# Side-chain substitutions in a nanobody designed against a methionine sulfoxide reductase

The target is peptide methionine sulfoxide reductase from *Arenibacter*, possibly a single domain of it.

Target sequence: MEAFLKKLQLLPVGYTRVIFNHKVYGLTRSNFNKGKSFKVYAQELGGNNFISFNYYTIHGKGALKPCEMPLQKVTYFIENIIIQGTVL

Starting nanobody (both chains are numbered sequentially): QVQLQESGGGLVQAGGSLRLSCAASGRTSGIVMQGWFRQAPGKEREFVAAIFRIGSIINYADSVKGRFTISRDNAKNTVYLQMNSLKPEDTAVYYCAADVRLRRIRYDFYWGQGTQVTVSS

This is the structural model for those sequences.
């Protein structure tokens, strides 16, 4: 979880390309709840895989909520992406 | 290479609506994402909405969720942004954008010229 959070902090709000398992994903990050929570969606640009989750902050504690996929799928993805330069 | 042409910007009163269009031309078969960004005076360009080729999956910035709708007409290679309940804070230059696959792991990002949206109180 600590490695997961460190990586999340590096993701800019908006659209970013990331590399996971030699494939490129288009990743969007959208903040809500006054910036205390956010949604991440990553779509494999050359294929059909995707990652989707919300991250909530409740009383100073974070809660990771995958969108209809295993928790390990989300955490492994985020911990192992290589963030490419911002296109904006 | 891909060319993007925005249209539909203008002046509108608060509470009003506008519909932006973005026509893509050129080598459009490689488009994997189309989206909208905006830049208000003195601010950085910010993400507004994206639609992905696969499954027409859609994502919005929180500030526009519930008010703006992105859609795509695949036959025309055109993406739309329906903007409802407009507020003065939505005043910005709106840019269409596309992410385009050139080859297996090589992608290029394209911007339109921008269209001004001004929301008066």

All structures and binding outcomes described here are computational predictions, not measurements.

## 1. Phe52Ala/Arg101Tyr

The interaction made by the nanobody's Phe52Ala/Arg101Tyr variant is predicted to be far weaker than that of the starting design, which remains the parent sequence. In CDR2, Phe52 lies against target Tyr15, Gly26, Thr28, Tyr41, Gln43 and Leu45, whereas Arg101 in CDR3 only grazes target Gly46. The variant cannot be placed reliably on the target. Losing a ring that spans several strand residues is the likelier cause, although the substitutions are not separated.

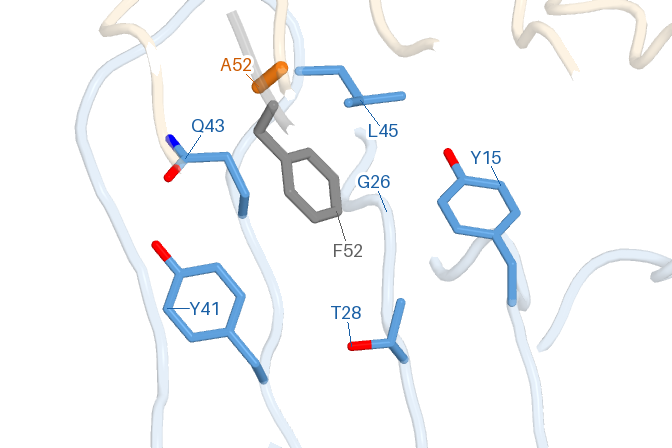
Phe52Ala beside target Tyr15, Gly26, Thr28, Tyr41, Gln43 and Leu45, with the old side chain gray, the new one orange and target residues blue. Each close-up shows one of several predicted models, with close polar atoms joined by dashes; the text follows the consensus of the predictions, so the two can differ.

## 2. Gly55Leu/Ile57Thr

In this binder, Gly55Leu/Ile57Thr boosts predicted binding, and the variant becomes the parent sequence. Both positions lie in CDR2. Gly55 has no persistent contact, while leucine reaches lightly to target Gln43, Asn48 and Phe50. Threonine keeps the contact that Ile57 makes with target Tyr41 and adds a hydrogen bond to it. A small, branched side chain with a hydroxyl plausibly suits a tyrosine, which offers both a ring and a polar group, but either substitution could supply the gain.

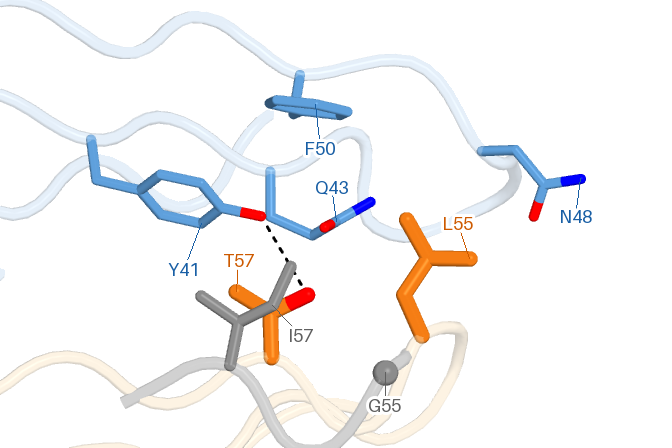
Ile57Thr and Gly55Leu with target Tyr41, Gln43, Asn48 and Phe50.

## 3. Ile105Pro/Phe109Ile

Against the parent sequence, the Ile105Pro/Phe109Ile variant ties on predicted affinity and is not kept. In CDR3, proline loosens the contact of position 105 with target Val24. Replacing Phe109 trades target Tyr15 and Val87 for Arg17 and Leu88, and framework Phe37 also picks up target Leu88. These new contacts may offset those lost.

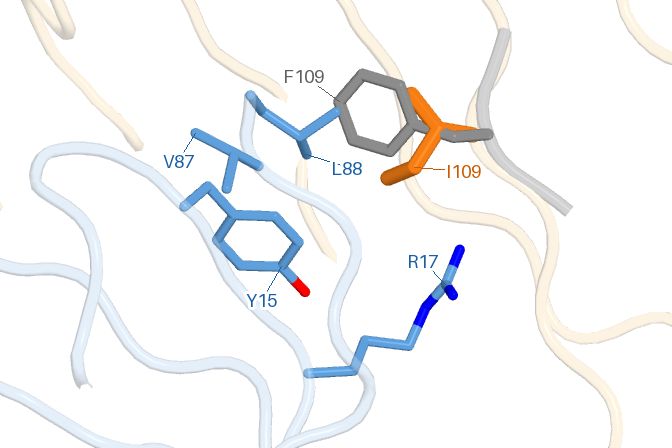
Phe109Ile with target Tyr15, Arg17, Val87 and Leu88.

## 4. Leu55Gly/Tyr107Ser

The Leu55Gly/Tyr107Ser variant loses much of the parent sequence's computed binding strength and is discarded. Glycine removes the light CDR2 contacts with target Gln43, Asn48 and Phe50. In CDR3, Tyr107 rests against target Arg17, Val24 and Leu45. Serine keeps the backbone hydrogen bond with Arg17 and adds a further hydrogen bond to it, but gives up the ring's packing. Neither this bond nor a new contact between binder Arg101 and target Gly46 compensates, suggesting that side-chain bulk matters at one or both positions.

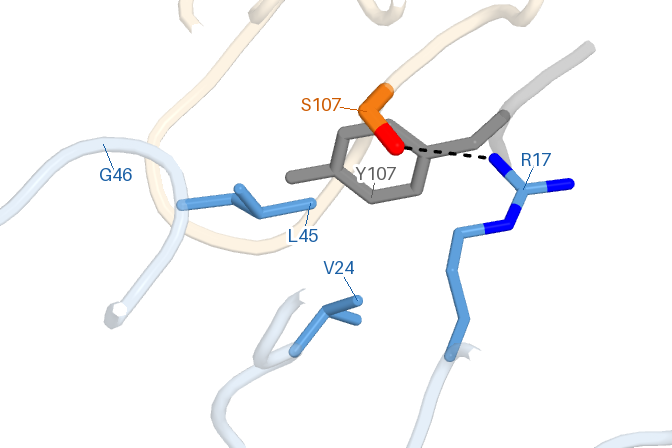
Tyr107Ser with target Arg17, Val24, Leu45 and Gly46.

## 5. Ile105Leu

Ile105Leu is predicted to boost binding and is carried into the parent sequence. At this CDR3 position, isoleucine sits against target Val24, whereas leucine brushes both Val24 and His22. Moving the branch one carbon away from the backbone may let the loop settle more comfortably. The gain belongs to this substitution alone, but such faint contacts do not really explain it.

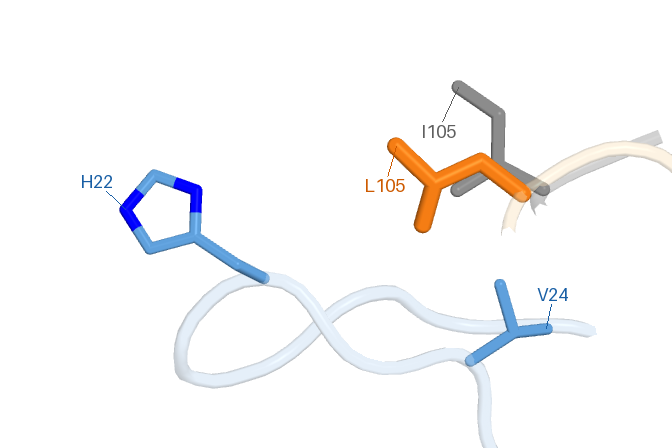
Ile105Leu with target His22 and Val24.

## 6. Thr57Val/Tyr107Phe

The Thr57Val/Tyr107Phe variant loses to the parent sequence on predicted affinity and is set aside. Each substitution removes a hydroxyl while roughly preserving shape. Val57 still meets target Tyr41 but cannot hydrogen bond to it. Phe107 retains the packing against target Arg17, Val24 and Leu45, though the backbone hydrogen bond with Arg17 disappears. In CDR2, Ile54 also loses target Leu45, and Leu55 loses target Gln43 and Phe50. The threonine hydroxyl may help position this loop, but its effect is not isolated.

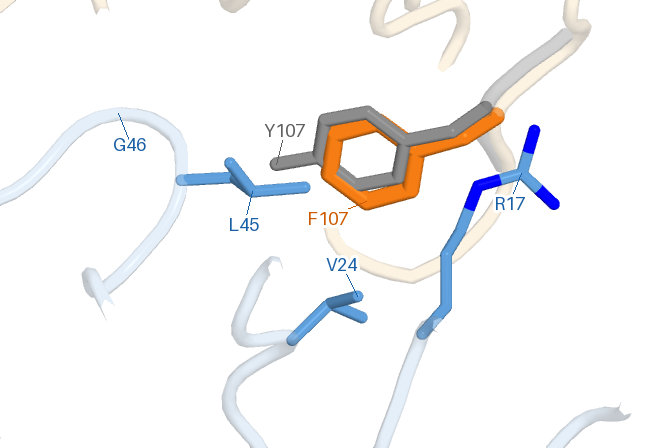
Tyr107Phe with target Arg17, Val24, Leu45 and Gly46.

## 7. Ile54Gln/Asp99Phe

The interaction made by the Ile54Gln/Asp99Phe variant is computed to be far weaker, so the parent sequence stands. In CDR2, Ile54 lies along the target loop from Leu45 to Asn48. In CDR3, Asp99 touches target Tyr15 and Arg17, forming a hydrogen bond with the former and a salt bridge with the latter. The variant has no dependable binding geometry. Phenylalanine can make neither of those polar interactions, and glutamine may fit the loop less well than isoleucine, so both could contribute.

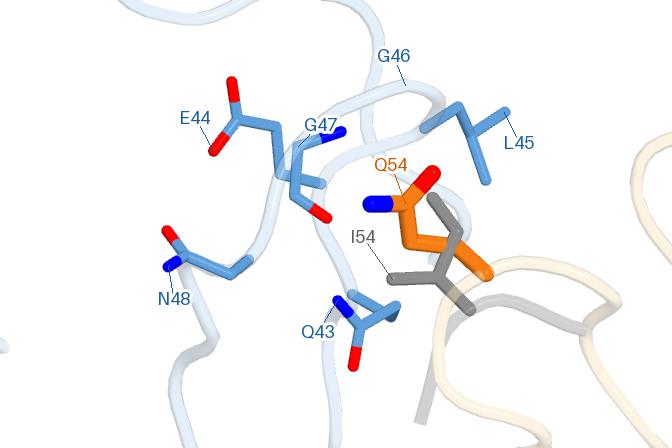
Ile54Gln with target Gln43, Glu44, Leu45, Gly46, Gly47 and Asn48.

## 8. Phe109Asp

In this binder, Phe109Asp reduces predicted binding and is not retained. The CDR3 ring leaves target Tyr15 and Val87, and the aspartate instead forms a salt bridge with target Arg17 and touches Leu88. In CDR2, Ile54 loses its contacts with target Leu45, Gly46 and Gly47. The cost may lie in that more distant loosening rather than in the local exchange of packing for a charge pair.

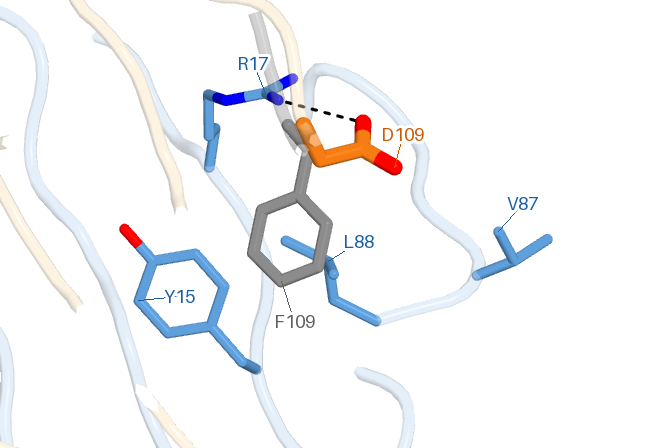
Phe109Asp with target Tyr15, Arg17, Val87 and Leu88.

## 9. Val32Ile/Asp99Phe

Against the parent sequence, the Val32Ile/Asp99Phe variant loses heavily on predicted affinity and is dropped. Isoleucine enlarges the CDR1 side chain that meets target Leu45, while phenylalanine again removes the hydrogen bond to target Tyr15 and the salt bridge with Arg17. No trustworthy arrangement of the complex emerges. Asp99Phe is shared with variant 7, which makes it the main suspect, though crowding at position 32 cannot be excluded.

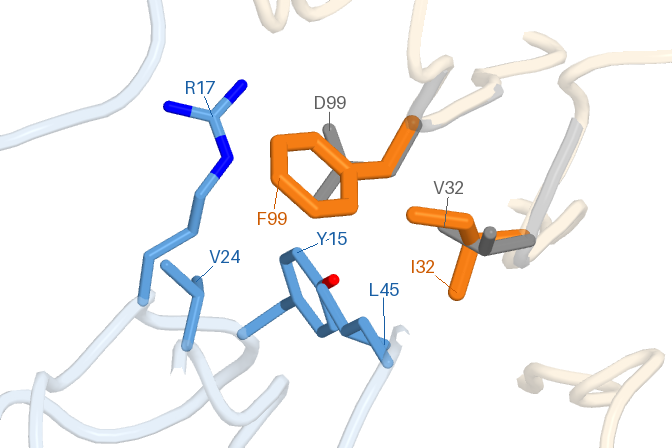
Asp99Phe and Val32Ile, laid onto the earlier design's pose, with target Tyr15, Arg17, Val24 and Leu45.

## 10. Val32Ala/Ser56Gly

The interaction made by the Val32Ala/Ser56Gly variant gains predicted strength, and this variant becomes the parent sequence. Alanine in CDR1 still reaches target Leu45, while position 56 in CDR2 has no lasting contact as either serine or glycine. Nearby, binder Leu55 gains contact with target Asn48 as Ile54 loses target Leu45. A smaller side chain at 32 or a more flexible backbone at 56 may let CDR2 reseat itself, but the contacts do not distinguish these explanations.

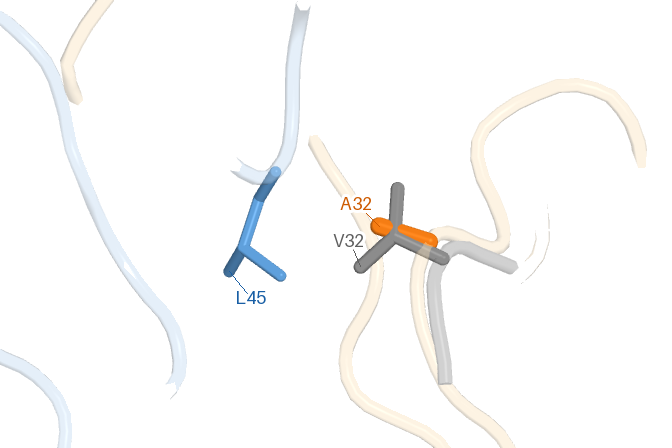
Val32Ala with target Leu45.

## 11. Leu102Ile/Phe109Asp

Leu102Ile/Phe109Asp does not appreciably alter predicted binding, and the parent sequence is kept. Position 102 in CDR3 makes no stable target contact with either side chain. Asp109 again exchanges packing against target Tyr15 and Val87 for a salt bridge with Arg17. Unlike in variant 8, binder Ile54 loses no contacts, which suggests that the effect of this exchange depends on the surrounding sequence.

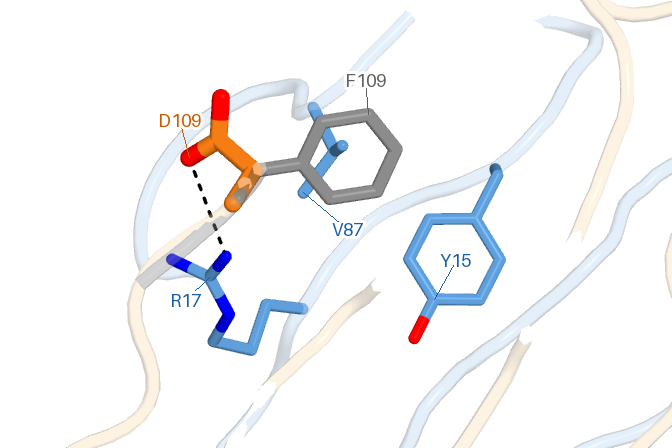
Phe109Asp with target Tyr15, Arg17 and Val87.

## 12. Leu55Gly/Leu105Gly

The Leu55Gly/Leu105Gly variant falls behind the parent sequence on computed affinity and is rejected. Leu55 in CDR2 now sits against target Gln43, Asn48 and Phe50, and glycine forfeits all of this. In CDR3, the light touch of Leu105 on target His22, Lys23 and Val24 shrinks to Val24 alone. Binder Lys65 also approaches target Lys39, a potentially repulsive pairing. Together with variant 4, this points to a useful role for Leu55, although its removal is not isolated in either.

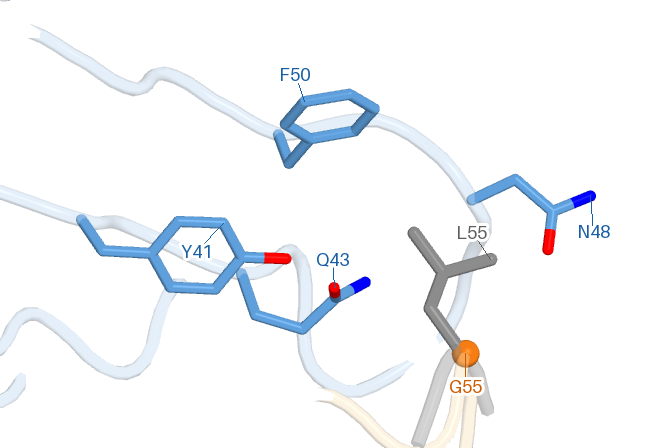
Leu55Gly with target Tyr41, Gln43, Asn48 and Phe50.

## 13. Arg104Leu/Leu105Arg

The Arg104Leu/Leu105Arg variant roughly keeps the predicted strength of the parent sequence and does not replace it. The swap moves a positive charge one place along CDR3. Position 104 loses its marginal contact with target Val24, and Arg105 settles against target His22 in place of leucine's glancing contacts with His22, Lys23 and Val24. This edge of the interface appears to accept a long, charged side chain.

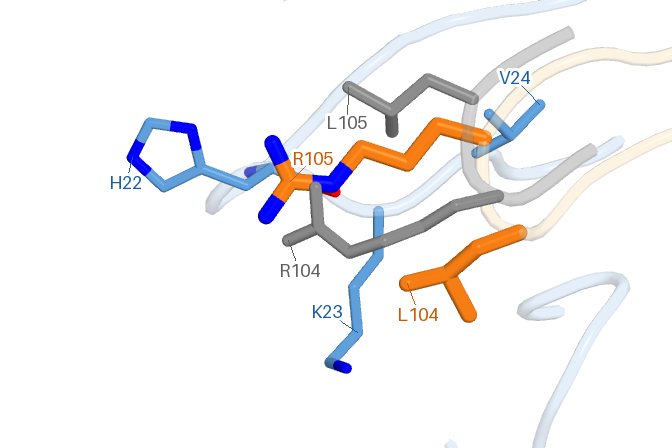
Leu105Arg and Arg104Leu with target His22, Lys23 and Val24.

## 14. Asp108Lys/Phe109Asp

In this binder, Asp108Lys/Phe109Asp leaves modelled binding about the same and is not adopted. Position 108 in CDR3 only skims target Arg17, whichever charge it carries. Asp109 forms its salt bridge with that arginine at the expense of target Tyr15 and Val87. Binder Leu105 gains packing against target Lys23, while Tyr107 loses its backbone hydrogen bond with Arg17. The gains and losses seem to balance.

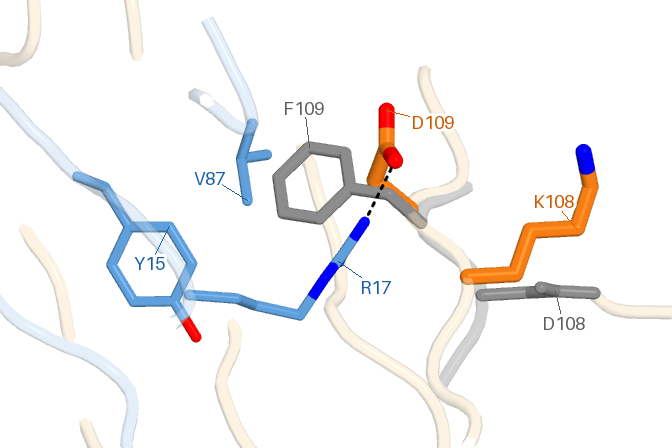
Phe109Asp and Asp108Lys with target Tyr15, Arg17 and Val87.

## 15. Gln34Thr/Phe109Asp

Against the parent sequence, the Gln34Thr/Phe109Asp variant ties on expected affinity and is not carried forward. Neither glutamine nor threonine at CDR1 position 34 engages the target consistently. Asp109 gives up target Tyr15, pairs with Arg17 and here stays in contact with Val87. The salt bridge again appears to substitute for the ring without surpassing it.

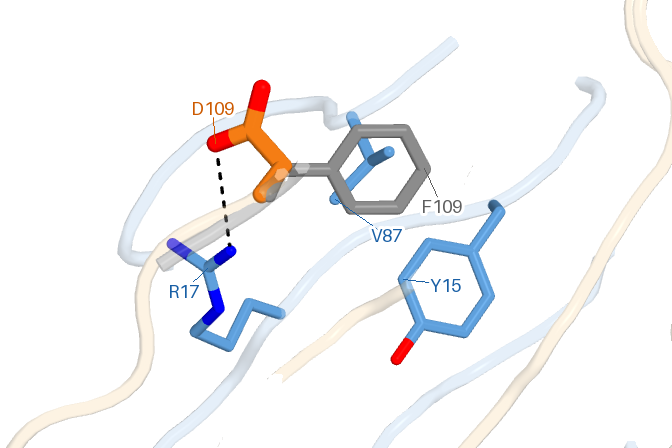
Phe109Asp with target Tyr15, Arg17 and Val87.

## 16. Phe109Asp

The interaction made by the Phe109Asp variant keeps about the same predicted strength, so the parent sequence is unchanged. As in variant 8, aspartate trades target Tyr15 and Val87 for a salt bridge with Arg17 and contact with Leu88, but binder Ile54 is now undisturbed. The parents differ only by Val32Ala/Ser56Gly, which may make the interface more tolerant of this exchange.

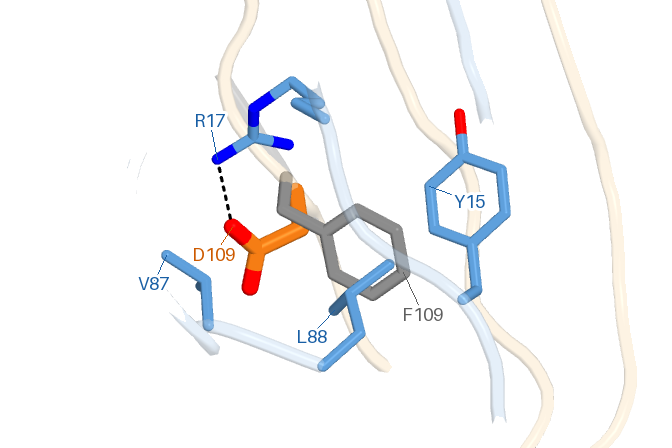
Phe109Asp with target Tyr15, Arg17, Val87 and Leu88.

## 17. Arg103Ser/Asp108Lys

Arg103Ser/Asp108Lys makes little difference to predicted binding and is not retained. Position 103 in CDR3 has no sustained target contact before or after, and Lys108, like the aspartate, only grazes target Arg17. Lysine near arginine might be expected to repel, but the approach is probably too loose to matter.

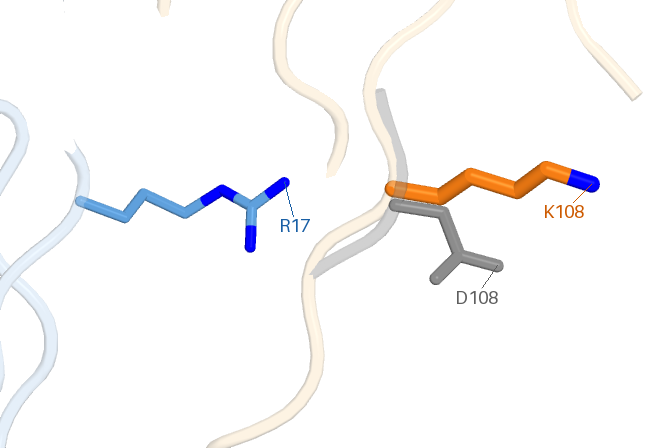
Asp108Lys with target Arg17.

## 18. Asp108Lys

The Asp108Lys variant is level with the parent sequence on computed affinity and is not adopted. Its contact with target Arg17 stays marginal, confirming in isolation that this CDR3 position accepts a charge reversal. Binder Tyr107 loses its backbone hydrogen bond with Arg17 at no evident cost, so that bond alone is unlikely to explain the loss in variant 6.

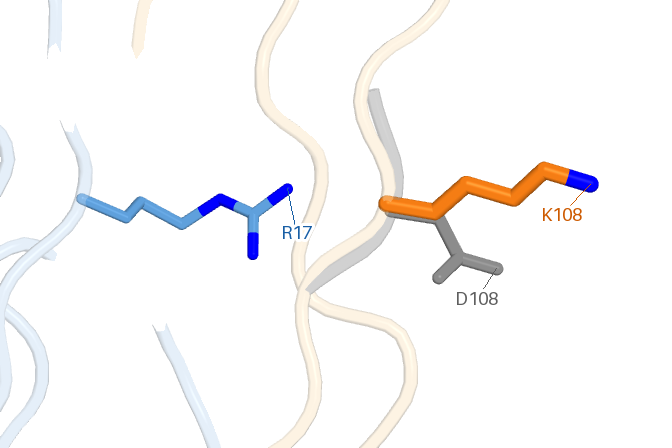
Asp108Lys with target Arg17.

## The resulting design and what the predictions favor

The best design is variant 10, which carries Val32Ala/Gly55Leu/Ser56Gly/Ile57Thr/Ile105Leu. It is predicted to bind far better than the starting nanobody, and its interface is modelled with confidence.

Final sequence: QVQLQESGGGLVQAGGSLRLSCAASGRTSGIAMQGWFRQAPGKEREFVAAIFRILGTINYADSVKGRFTISRDNAKNTVYLQMNSLKPEDTAVYYCAADVRLRRLRYDFYWGQGTQVTVSS

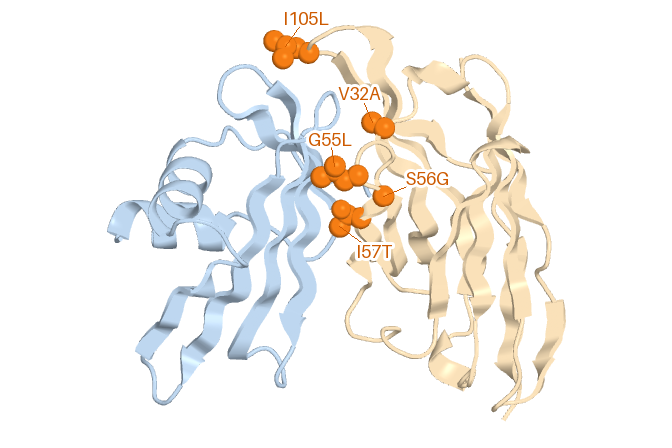
The whole final complex, with the target pale blue, the binder pale orange and side chains that differ from the start as orange spheres.

The predictions favor a binder that covers the target's strands with aromatic rings and meets its polar groups at specific points. Binder Phe52 spans target Tyr15, Gly26, Tyr41, Gln43 and Leu45, and Tyr107 covers target Arg17, Val24 and Leu45. Asp99 supplies a carboxylate that engages both target Tyr15 and Arg17. Every variant that shrinks one of these rings or replaces this acid fares far worse, although always alongside another substitution. Binder Met33, Phe37 and Phe47 also surround target Tyr15, but are untested.

In CDR2, the favored combination is hydrophobic bulk at 54 and 55, against the target's Gly46–Asn48 loop, Gln43 and Phe50, with threonine at 57 to hydrogen bond to target Tyr41. Alanine at binder position 32, facing target Leu45, is favored together with glycine at 56. At 105, leucine is preferred to isoleucine for reasons that remain unclear.

Binder positions 34, 102, 103, 104 and 108 tolerate the changes tried without benefit. At 109, a salt bridge with target Arg17 at best matches the phenylalanine. The changes to avoid, on these predictions, are small residues at 52 or 107, glycine at 55, a hydrophobic ring at 99 and the joint removal of the hydroxyls at 57 and 107.